# Mutations in a minibinder against polyhydroxyalkanoic acid synthase

The target is polyhydroxyalkanoic acid synthase from Alphaproteobacteria.

Target sequence: MGSPISVDLPHKLGAAEARRRIQNGIGGLDRHLPAGARAEHHWSGERMNLKVVALGQEVSATIDVEETYVRVQVQLPPFLSFFGSTIEGLLRRHGTELLEDRSGGRRSG

Starting binder sequence: SELEELERGLEEMIRYFEERGEQPELAEFAKATRDAIREVLENPPGPEDSFFTAFALGITASPLLYAWWRKLNQ

Predicted structure:
């Protein structure tokens, strides 16, 4: 039984805007998947449940949308634990980009 | 980047199997995945699209590289 990856991505958007960006992003998911891979998602309250299936293997994740952060948890099968840090890096890099504050203006330094 | 590392790993895997004439179906799926990663690297999606694209590609590429790693250690 593998340990889940858990990444907390802080943001200043508030839960409603963060949820909107997540919902908009999921719409493009299938655009870049190779043939033979697929993904499914659904919301349960403020949690998105995501499942990706490839090569007969299923990886599930949850995305909890909170007012000041988003928590992403990925359940990896034990044999994929070798890739845990790579998956975590993808989540942090691209999650930070997703949640960057651009709401009508720049943050002043 | 993480996607660049995955792309390079898949390229090595594809070369390994093609040089040996092994696992043609796995090699073809690896090529499709490598090509998808290359497209994203060459034409990065916008910030709202990027997260799920990268996550899905990472989740797709990882089982391929694991299967290859297992072959190398038999």
């Amino acid at each position: 039984m593998g340990s889940p990856i858990s990444v907390d991505l802080p943001h200043k958007l508030g839960a409603a805007e963060a949820r909107r960006r997540i919902q908009n992003g999921i719409g493009g998911l299938d655009r870049h998947l190779p043939a033979g891979a697929r993904a499914e998602h659904h919301w349960s309250g403020e949690r998105m449940n995501l499942k990706v299936v490839a090569l007969g293997q299923e990886v599930s994740a949850t995305i909890d949308v909170e007012e000041t952060y988003v928590r992403v948890q990925v359940q990896l099968p034990p044999f994929l634990s070798f890739f845990g840090s790579t998956i975590e890096g993808l989540l942090r890099r691209h999650g930070t980009e997703l949640l960057e504050d651009r709401s009508g203006g720049r943050r002043s330094g | 980047s993480e996607l660049e590392e995955l792309e390079r790993g898949l390229e090595e895997m594809i070369r390994y199997f093609e040089e040996r004439g092994e696992q043609p179906e796995l090699a073809e799926f690896a090529k499709a995945t490598r090509d998808a990663i290359r497209e994203v690297l060459e034409n990065p999606p916008g910030p709202e699209d990027s997260f799920f694209t990268a996550f899905a590609l990472g989740i797709t590429a990882s089982p391929l590289l694991y299967a290859w790693w297992r072959k190398l250690n038999q």

All structures and effects on binding are computed predictions, not measurements.

(1) The first mutant is Thr53Asn/Thr60Trp, made with the starting binder as the template. Both threonines lie in binder helix 3, Thr53 against target His32 and Thr60 against target Pro34. The mutant is predicted to bind more weakly and is dropped. Asn53 hydrogen-bonds to target His32, and Trp60 covers target Leu33, Pro34, Ala37, Val52 and Ala54, but contacts elsewhere along the helix are lost. Tryptophan may be too bulky here, although either mutation could be responsible.

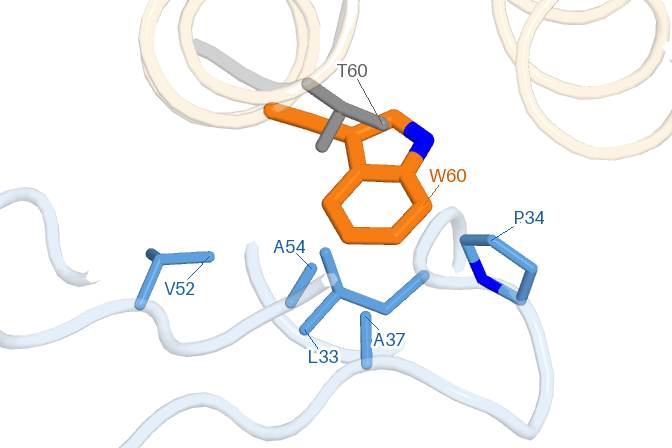
Thr60Trp beside target Leu33, Pro34, Ala37, Val52 and Ala54, with the old side chain gray, the new one orange and target residues blue. Only one of the repeated predictions is pictured each time, with dashes for its possible hydrogen bonds; a bond that most other predictions lack is treated as absent in the text.

(2) Phe51Tyr/Phe52His alters adjacent rings in helix 3. Phe51 rests on target Leu91, His94, Gly95 and Leu98, while Phe52 sits among target Ile22, Gly25, Ile26, Leu29, Met48, Leu50 and Ile63. The modelled interaction gets much weaker, and the template stands. Tyr51 keeps the same partners. His52 hydrogen-bonds to the backbone of target Ile22 but packs only against Gly25 and Ile26, suggesting that a polar ring suits this hydrophobic pocket poorly.

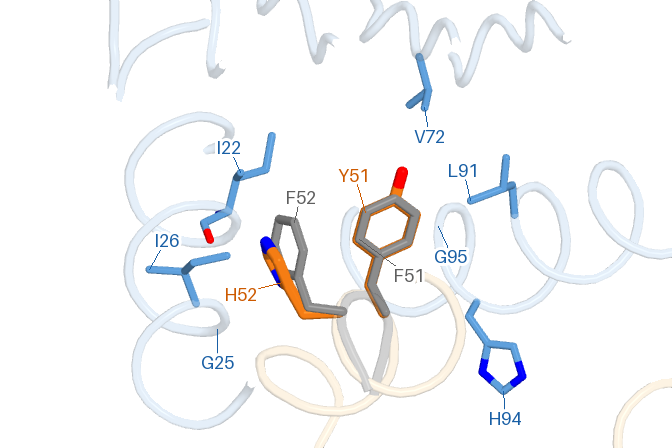
Phe51Tyr/Phe52His with target Ile22, Gly25, Ile26, Leu91 and His94.

(3) Phe52Val puts a small hydrophobic side chain in place of the ring occupying that same pocket. This mutant underperforms in silico and is not kept. Val52 touches target Gly25, Ile26 and Leu29 but falls short of Ile22 and the strand residues Met48, Leu50 and Ile63. The pocket appears to require volume as well as hydrophobicity.

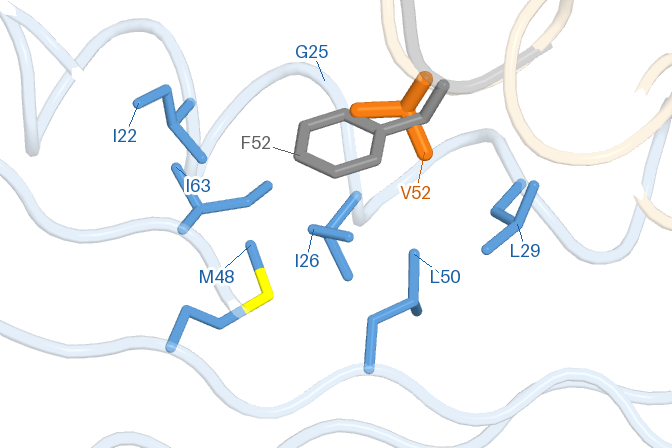
Phe52Val with target Ile22, Ile26, Leu29, Met48, Leu50 and Ile63.

(4) Thr53Gln/Ser62Ile replaces helix 3 residues that contact target His32 and Phe83, respectively. Predicted binding weakens, so neither mutation is retained. Gln53 adds a hydrogen bond to target His32, and Ile62 meets target Ile87 instead of Phe83. As in mutant 1, a new hydrogen bond from position 53 comes without a net gain, but the cost cannot be assigned to one mutation.

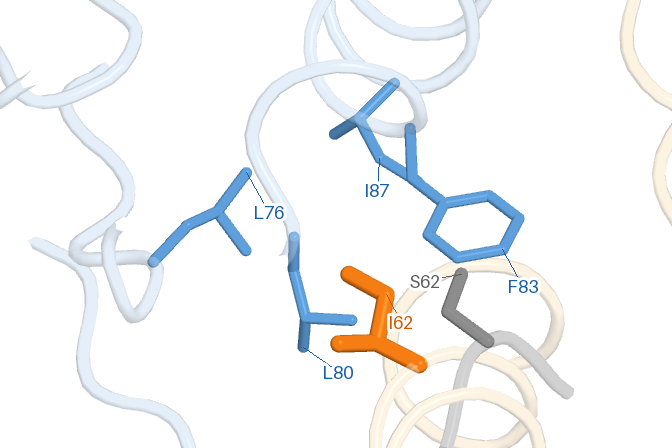
Ser62Ile with target Leu76, Leu80, Phe83 and Ile87.

(5) Val40Met/Phe51Tyr changes a helix 2 valine that grazes target His32, together with the ring lying on target Leu91, His94, Gly95 and Leu98. The modelled interaction is essentially unchanged, and the template stays. Met40 only brushes target His94, and Tyr51 preserves the ring's contacts. Tyrosine thus seems tolerated, which points to Phe52His as the main liability in mutant 2.

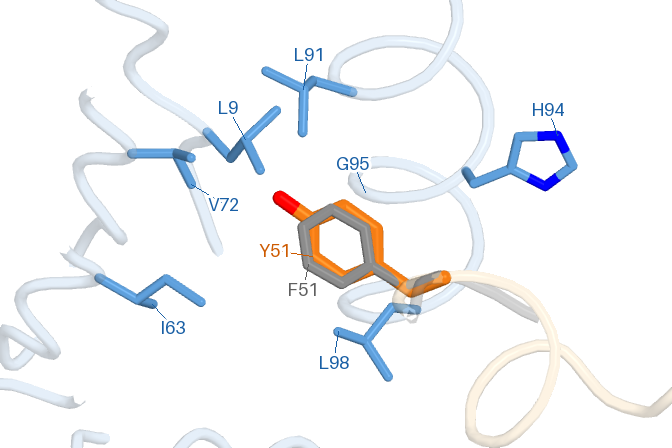
Phe51Tyr with target Leu91, His94, Gly95 and Leu98.

(6) Leu57Pro/Leu64Arg exchanges two helix 3 leucines. Leu57 lightly touches target His32 and Pro34, and Leu64 leans on target Leu55. The mutant is predicted to bind far more weakly and is discarded. It cannot be placed reliably on the target, so its contacts are unknown. Proline probably disrupts the main binding helix, though a charge beside target Leu55 could also contribute.

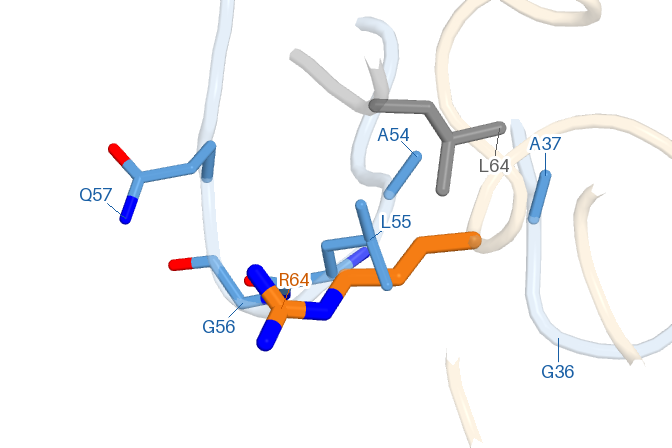
Leu64Arg, laid onto the template's pose, near target Ala54, Leu55 and Gln57.

(7) In Leu26Met/Phe55Ser, the helix 2 leucine originally contacts target Leu55, and the helix 3 phenylalanine contacts target Leu50, Ala61, Val74 and Leu91. The mutant performs about as well as the template in silico and does not replace it. Met26 has no stable partner, and Ser55 merely skims target Leu90 and Leu91. The contacts do not explain why losing so much packing costs so little.

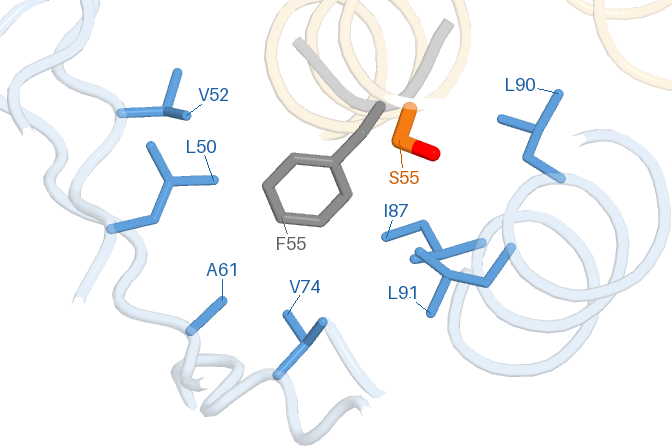
Phe55Ser with target Leu50, Ala61, Val74, Leu90 and Leu91.

(8) Thr60Ile changes only the helix 3 threonine that rests on target Pro34. The mutant is predicted to bind much more tightly and becomes the template. Ile60 keeps that contact and adds target Ala37, Val52 and Ala54. Isoleucine retains threonine's branched shape without its hydroxyl, and probably fills this nonpolar patch without the bulk of tryptophan.

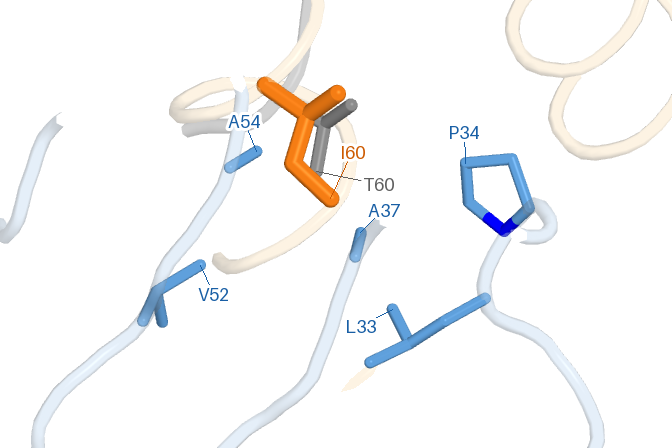
Thr60Ile with target Leu33, Pro34, Ala37, Val52 and Ala54.

(9) Ala36Ser adds a hydroxyl to a helix 2 residue at the fringe of target His32 and Pro34. The modelled interaction gets weaker, and alanine stays. Ser36 makes only glancing contact with target His32, Leu33 and Pro34, which offers little explanation. Serine's lower helix propensity may be a factor.

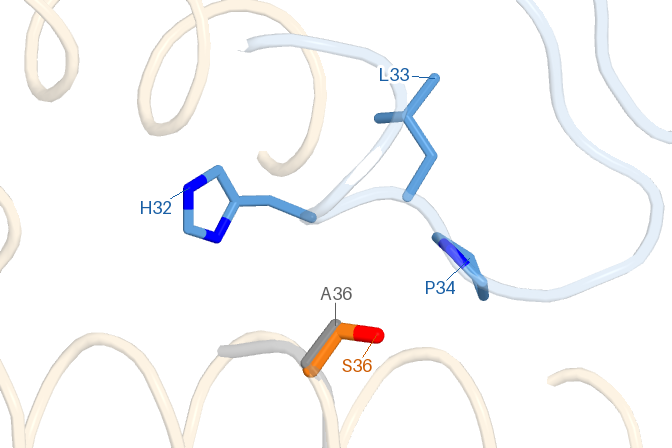
Ala36Ser with target His32, Leu33 and Pro34.

(10) Ile60Leu/Leu64His replaces the isoleucine on target Pro34, Ala37, Val52 and Ala54 and the leucine on target Leu55. The pair underperforms in silico and is set aside. Leu60 loses target Ala54, while His64 shifts to target Phe79, Leu80, Phe82 and Phe83. Binder Trp68 gains contacts, but binder Ile59 and Pro63 lose some. The additions near the helix end may not compensate for a poorer fit around position 60.

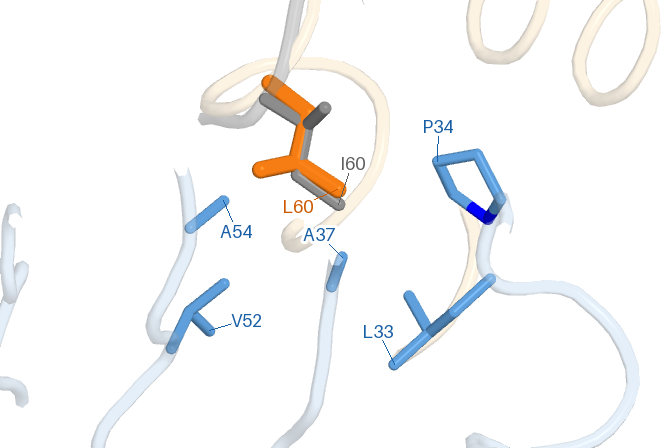
Ile60Leu with target Leu33, Pro34, Ala37, Val52 and Ala54.

(11) Phe51Asn substitutes a small amide for the ring against target Leu91, His94, Gly95 and Leu98. Predicted binding is far weaker, so Phe51 remains. No dependable bound structure emerges. Given the tolerance for tyrosine, this position probably needs a large ring to cover the target's leucines.

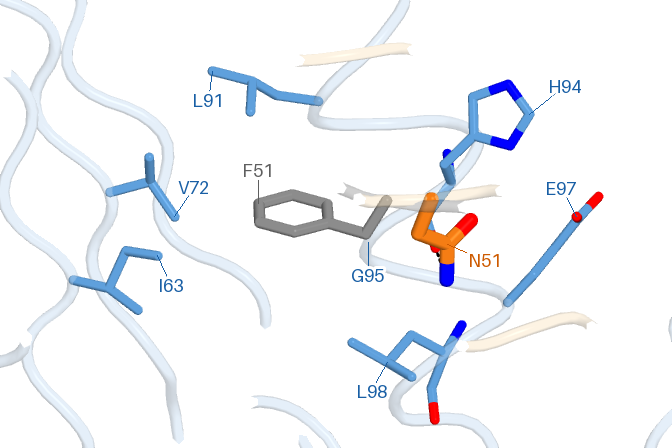
Phe51Asn with target Leu91, His94, Gly95 and Leu98.

(12) Glu2Leu/Glu48Ser removes two negative charges. Glu2, in helix 1, forms a salt bridge with target Arg93 and touches Thr86, Gly89 and Leu90. Glu48, in helix 3, pairs with target Arg20, hydrogen-bonds to Asn24 and touches Arg21 and Leu98. The modelled interaction weakens sharply, and both glutamates are kept. Leu2 holds only target Gly89 and Leu90, and Ser48 scarcely reaches the target. Lost charge pairing is a likely cause, with each site's share unresolved.

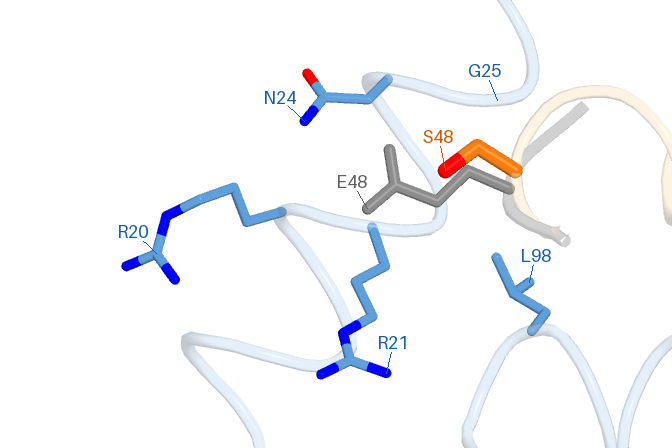
Glu48Ser with target Arg20, Arg21, Asn24 and Leu98.

(13) Asp49Glu/Trp69Arg alters opposite ends of helix 3. In the template, Asp49 grazes target Asn24, Gly25 and Arg31, and Trp69 has no consistent partner. The mutant outperforms the template in silico, and both mutations are carried forward. Glu49 lightly touches target Gly25, Gly28 and His32, and Arg69 lies against target Phe82. Binder Ala32 and Pro45 also pick up target Pro34 and His32, respectively. Glutamate's greater reach and helix propensity may help, although its effect is not isolated.

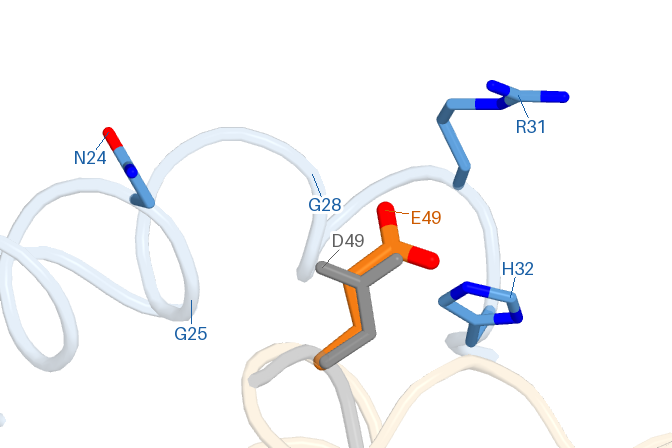
Asp49Glu with target Asn24, Gly25, Gly28, Arg31 and His32.

(14) Ala36Val/Phe52Met enlarges the alanine bordering target His32 and Pro34 and replaces the ring in the pocket around target Ile26 and Leu50. The mutant is predicted to bind more weakly and is not adopted. Val36 now packs against both its neighbors, but Met52 retains only target Gly25, Ile26 and Ile63. Incomplete filling of the pocket is the likely cause, consistent with histidine and valine at position 52.

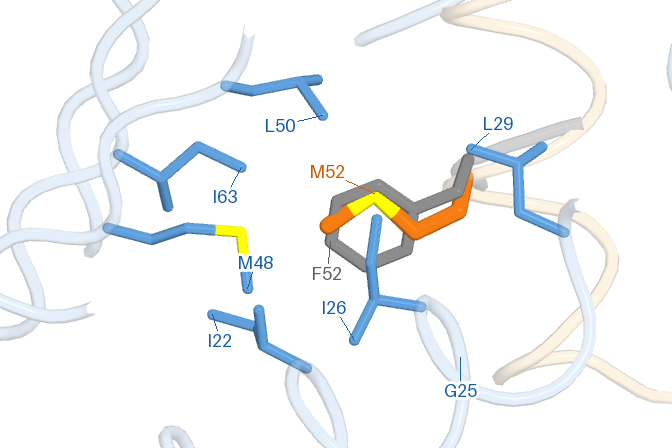
Phe52Met with target Gly25, Ile26, Leu29, Leu50 and Ile63.

(15) Phe29Tyr/Leu57Asn changes a helix 2 ring spanning target Pro34, Gly36, Ala54 and Leu55, and a leucine now resting on target Leu33. The modelled interaction gets weaker, leaving the template in place. Tyr29 keeps only target Leu55, and Asn57 hydrogen-bonds to the backbone of target His32. Placing polar groups against this largely nonpolar surface may cost more than the bond returns.

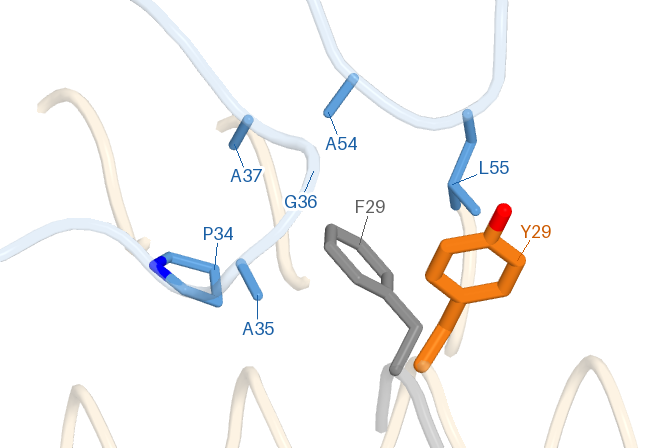
Phe29Tyr with target Pro34, Gly36, Ala54 and Leu55.

(16) Glu28Arg/Arg69Trp reverses a helix 2 charge that has no stable target partner and restores tryptophan where Arg69 meets target Phe82. Predicted binding is about the same, and the template is retained. Neither new residue engages the target persistently. The arginine's contact therefore looks dispensable, suggesting that Asp49Glu mattered more in mutant 13.

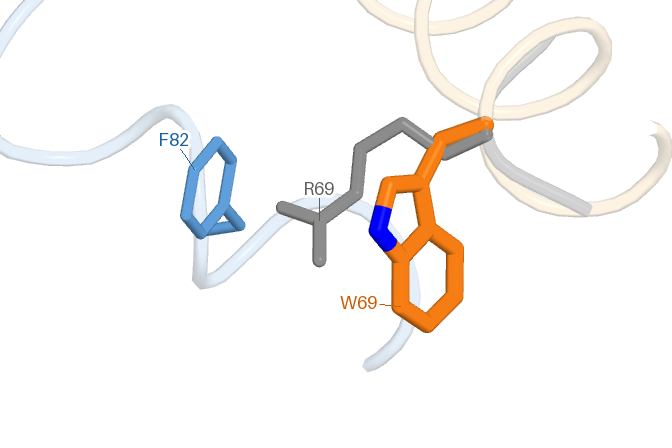
Arg69Trp with target Phe82.

(17) Phe29Thr/Leu57Met again replaces the ring on target Pro34, Gly36, Ala54 and Leu55 and the leucine on target Leu33. The mutant roughly matches the template in silico and is not taken forward. Thr29 hardly reaches target Leu55, while Met57 settles on target His32. New contacts from binder Ala36, Glu48 and Glu49 may offset the missing ring, so reduced packing at position 29 is unlikely to explain mutant 15 by itself.

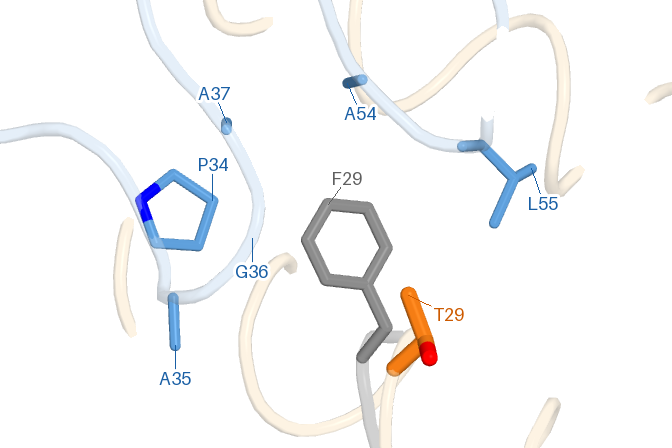
Phe29Thr with target Pro34, Gly36, Ala54 and Leu55.

(18) Pro63Leu/Tyr66His lies late in helix 3, where Pro63 contacts target Leu55 and Leu80 and Tyr66 contacts target Phe79. The modelled interaction gets stronger, and the mutant becomes the template. Leu63 reaches target Ala54, Gln57, Phe79 and Leu80. His66 packs against target Phe79 and Leu80 and hydrogen-bonds to the Phe79 backbone. Broader packing, the new bond and a more regular helix without proline could each contribute.

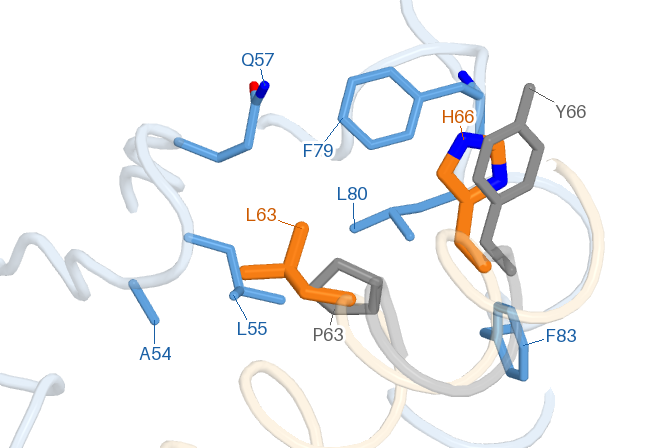
Pro63Leu/Tyr66His with target Ala54, Leu55, Gln57, Phe79 and Leu80.

The best design overall is mutant 18, which carries Asp49Glu/Thr60Ile/Pro63Leu/Tyr66His/Trp69Arg. It is predicted to bind much more tightly than the starting binder, and its interface is modelled with confidence.

Final binder sequence: SELEELERGLEEMIRYFEERGEQPELAEFAKATRDAIREVLENPPGPEESFFTAFALGIIASLLLHAWRRKLNQ

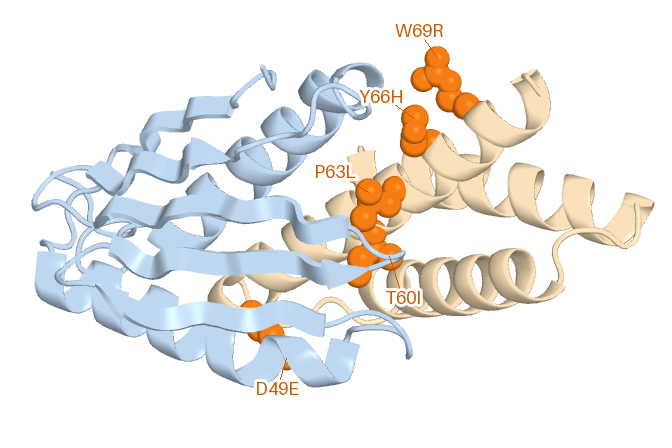
The final complex, with the target pale blue, the binder pale orange and side chains that differ from the start as orange spheres.

The predictions favor a binder whose helix 3 presents well-fitted hydrophobic side chains. Binder position 51 calls for an aromatic ring, phenylalanine or tyrosine, against target Leu91 and Leu98. At position 52, phenylalanine reaches target Met48 and Leu50 where valine, methionine and histidine do not. Isoleucine at position 60, against target Ala37, Val52 and Ala54, gives the only gain traced to a single mutation. Leu63 and His66 are favored as a pair beside target Phe79 and Leu80.

Around this core, the predictions favor glutamates at binder positions 2, 48 and 49, near target arginines; in the final model, Glu2 and Glu49 form salt bridges with target Arg93 and Arg31. They disfavor shrinking Phe51 or Phe52, removing Glu2 and Glu48 together, serine at position 36 and, probably, proline in the middle of helix 3. Extensive contact alone is an uncertain guide: mutants lacking binder Phe29 or Phe55 hold level in silico, whereas those carrying Trp60 or His64 underperform despite their new contacts.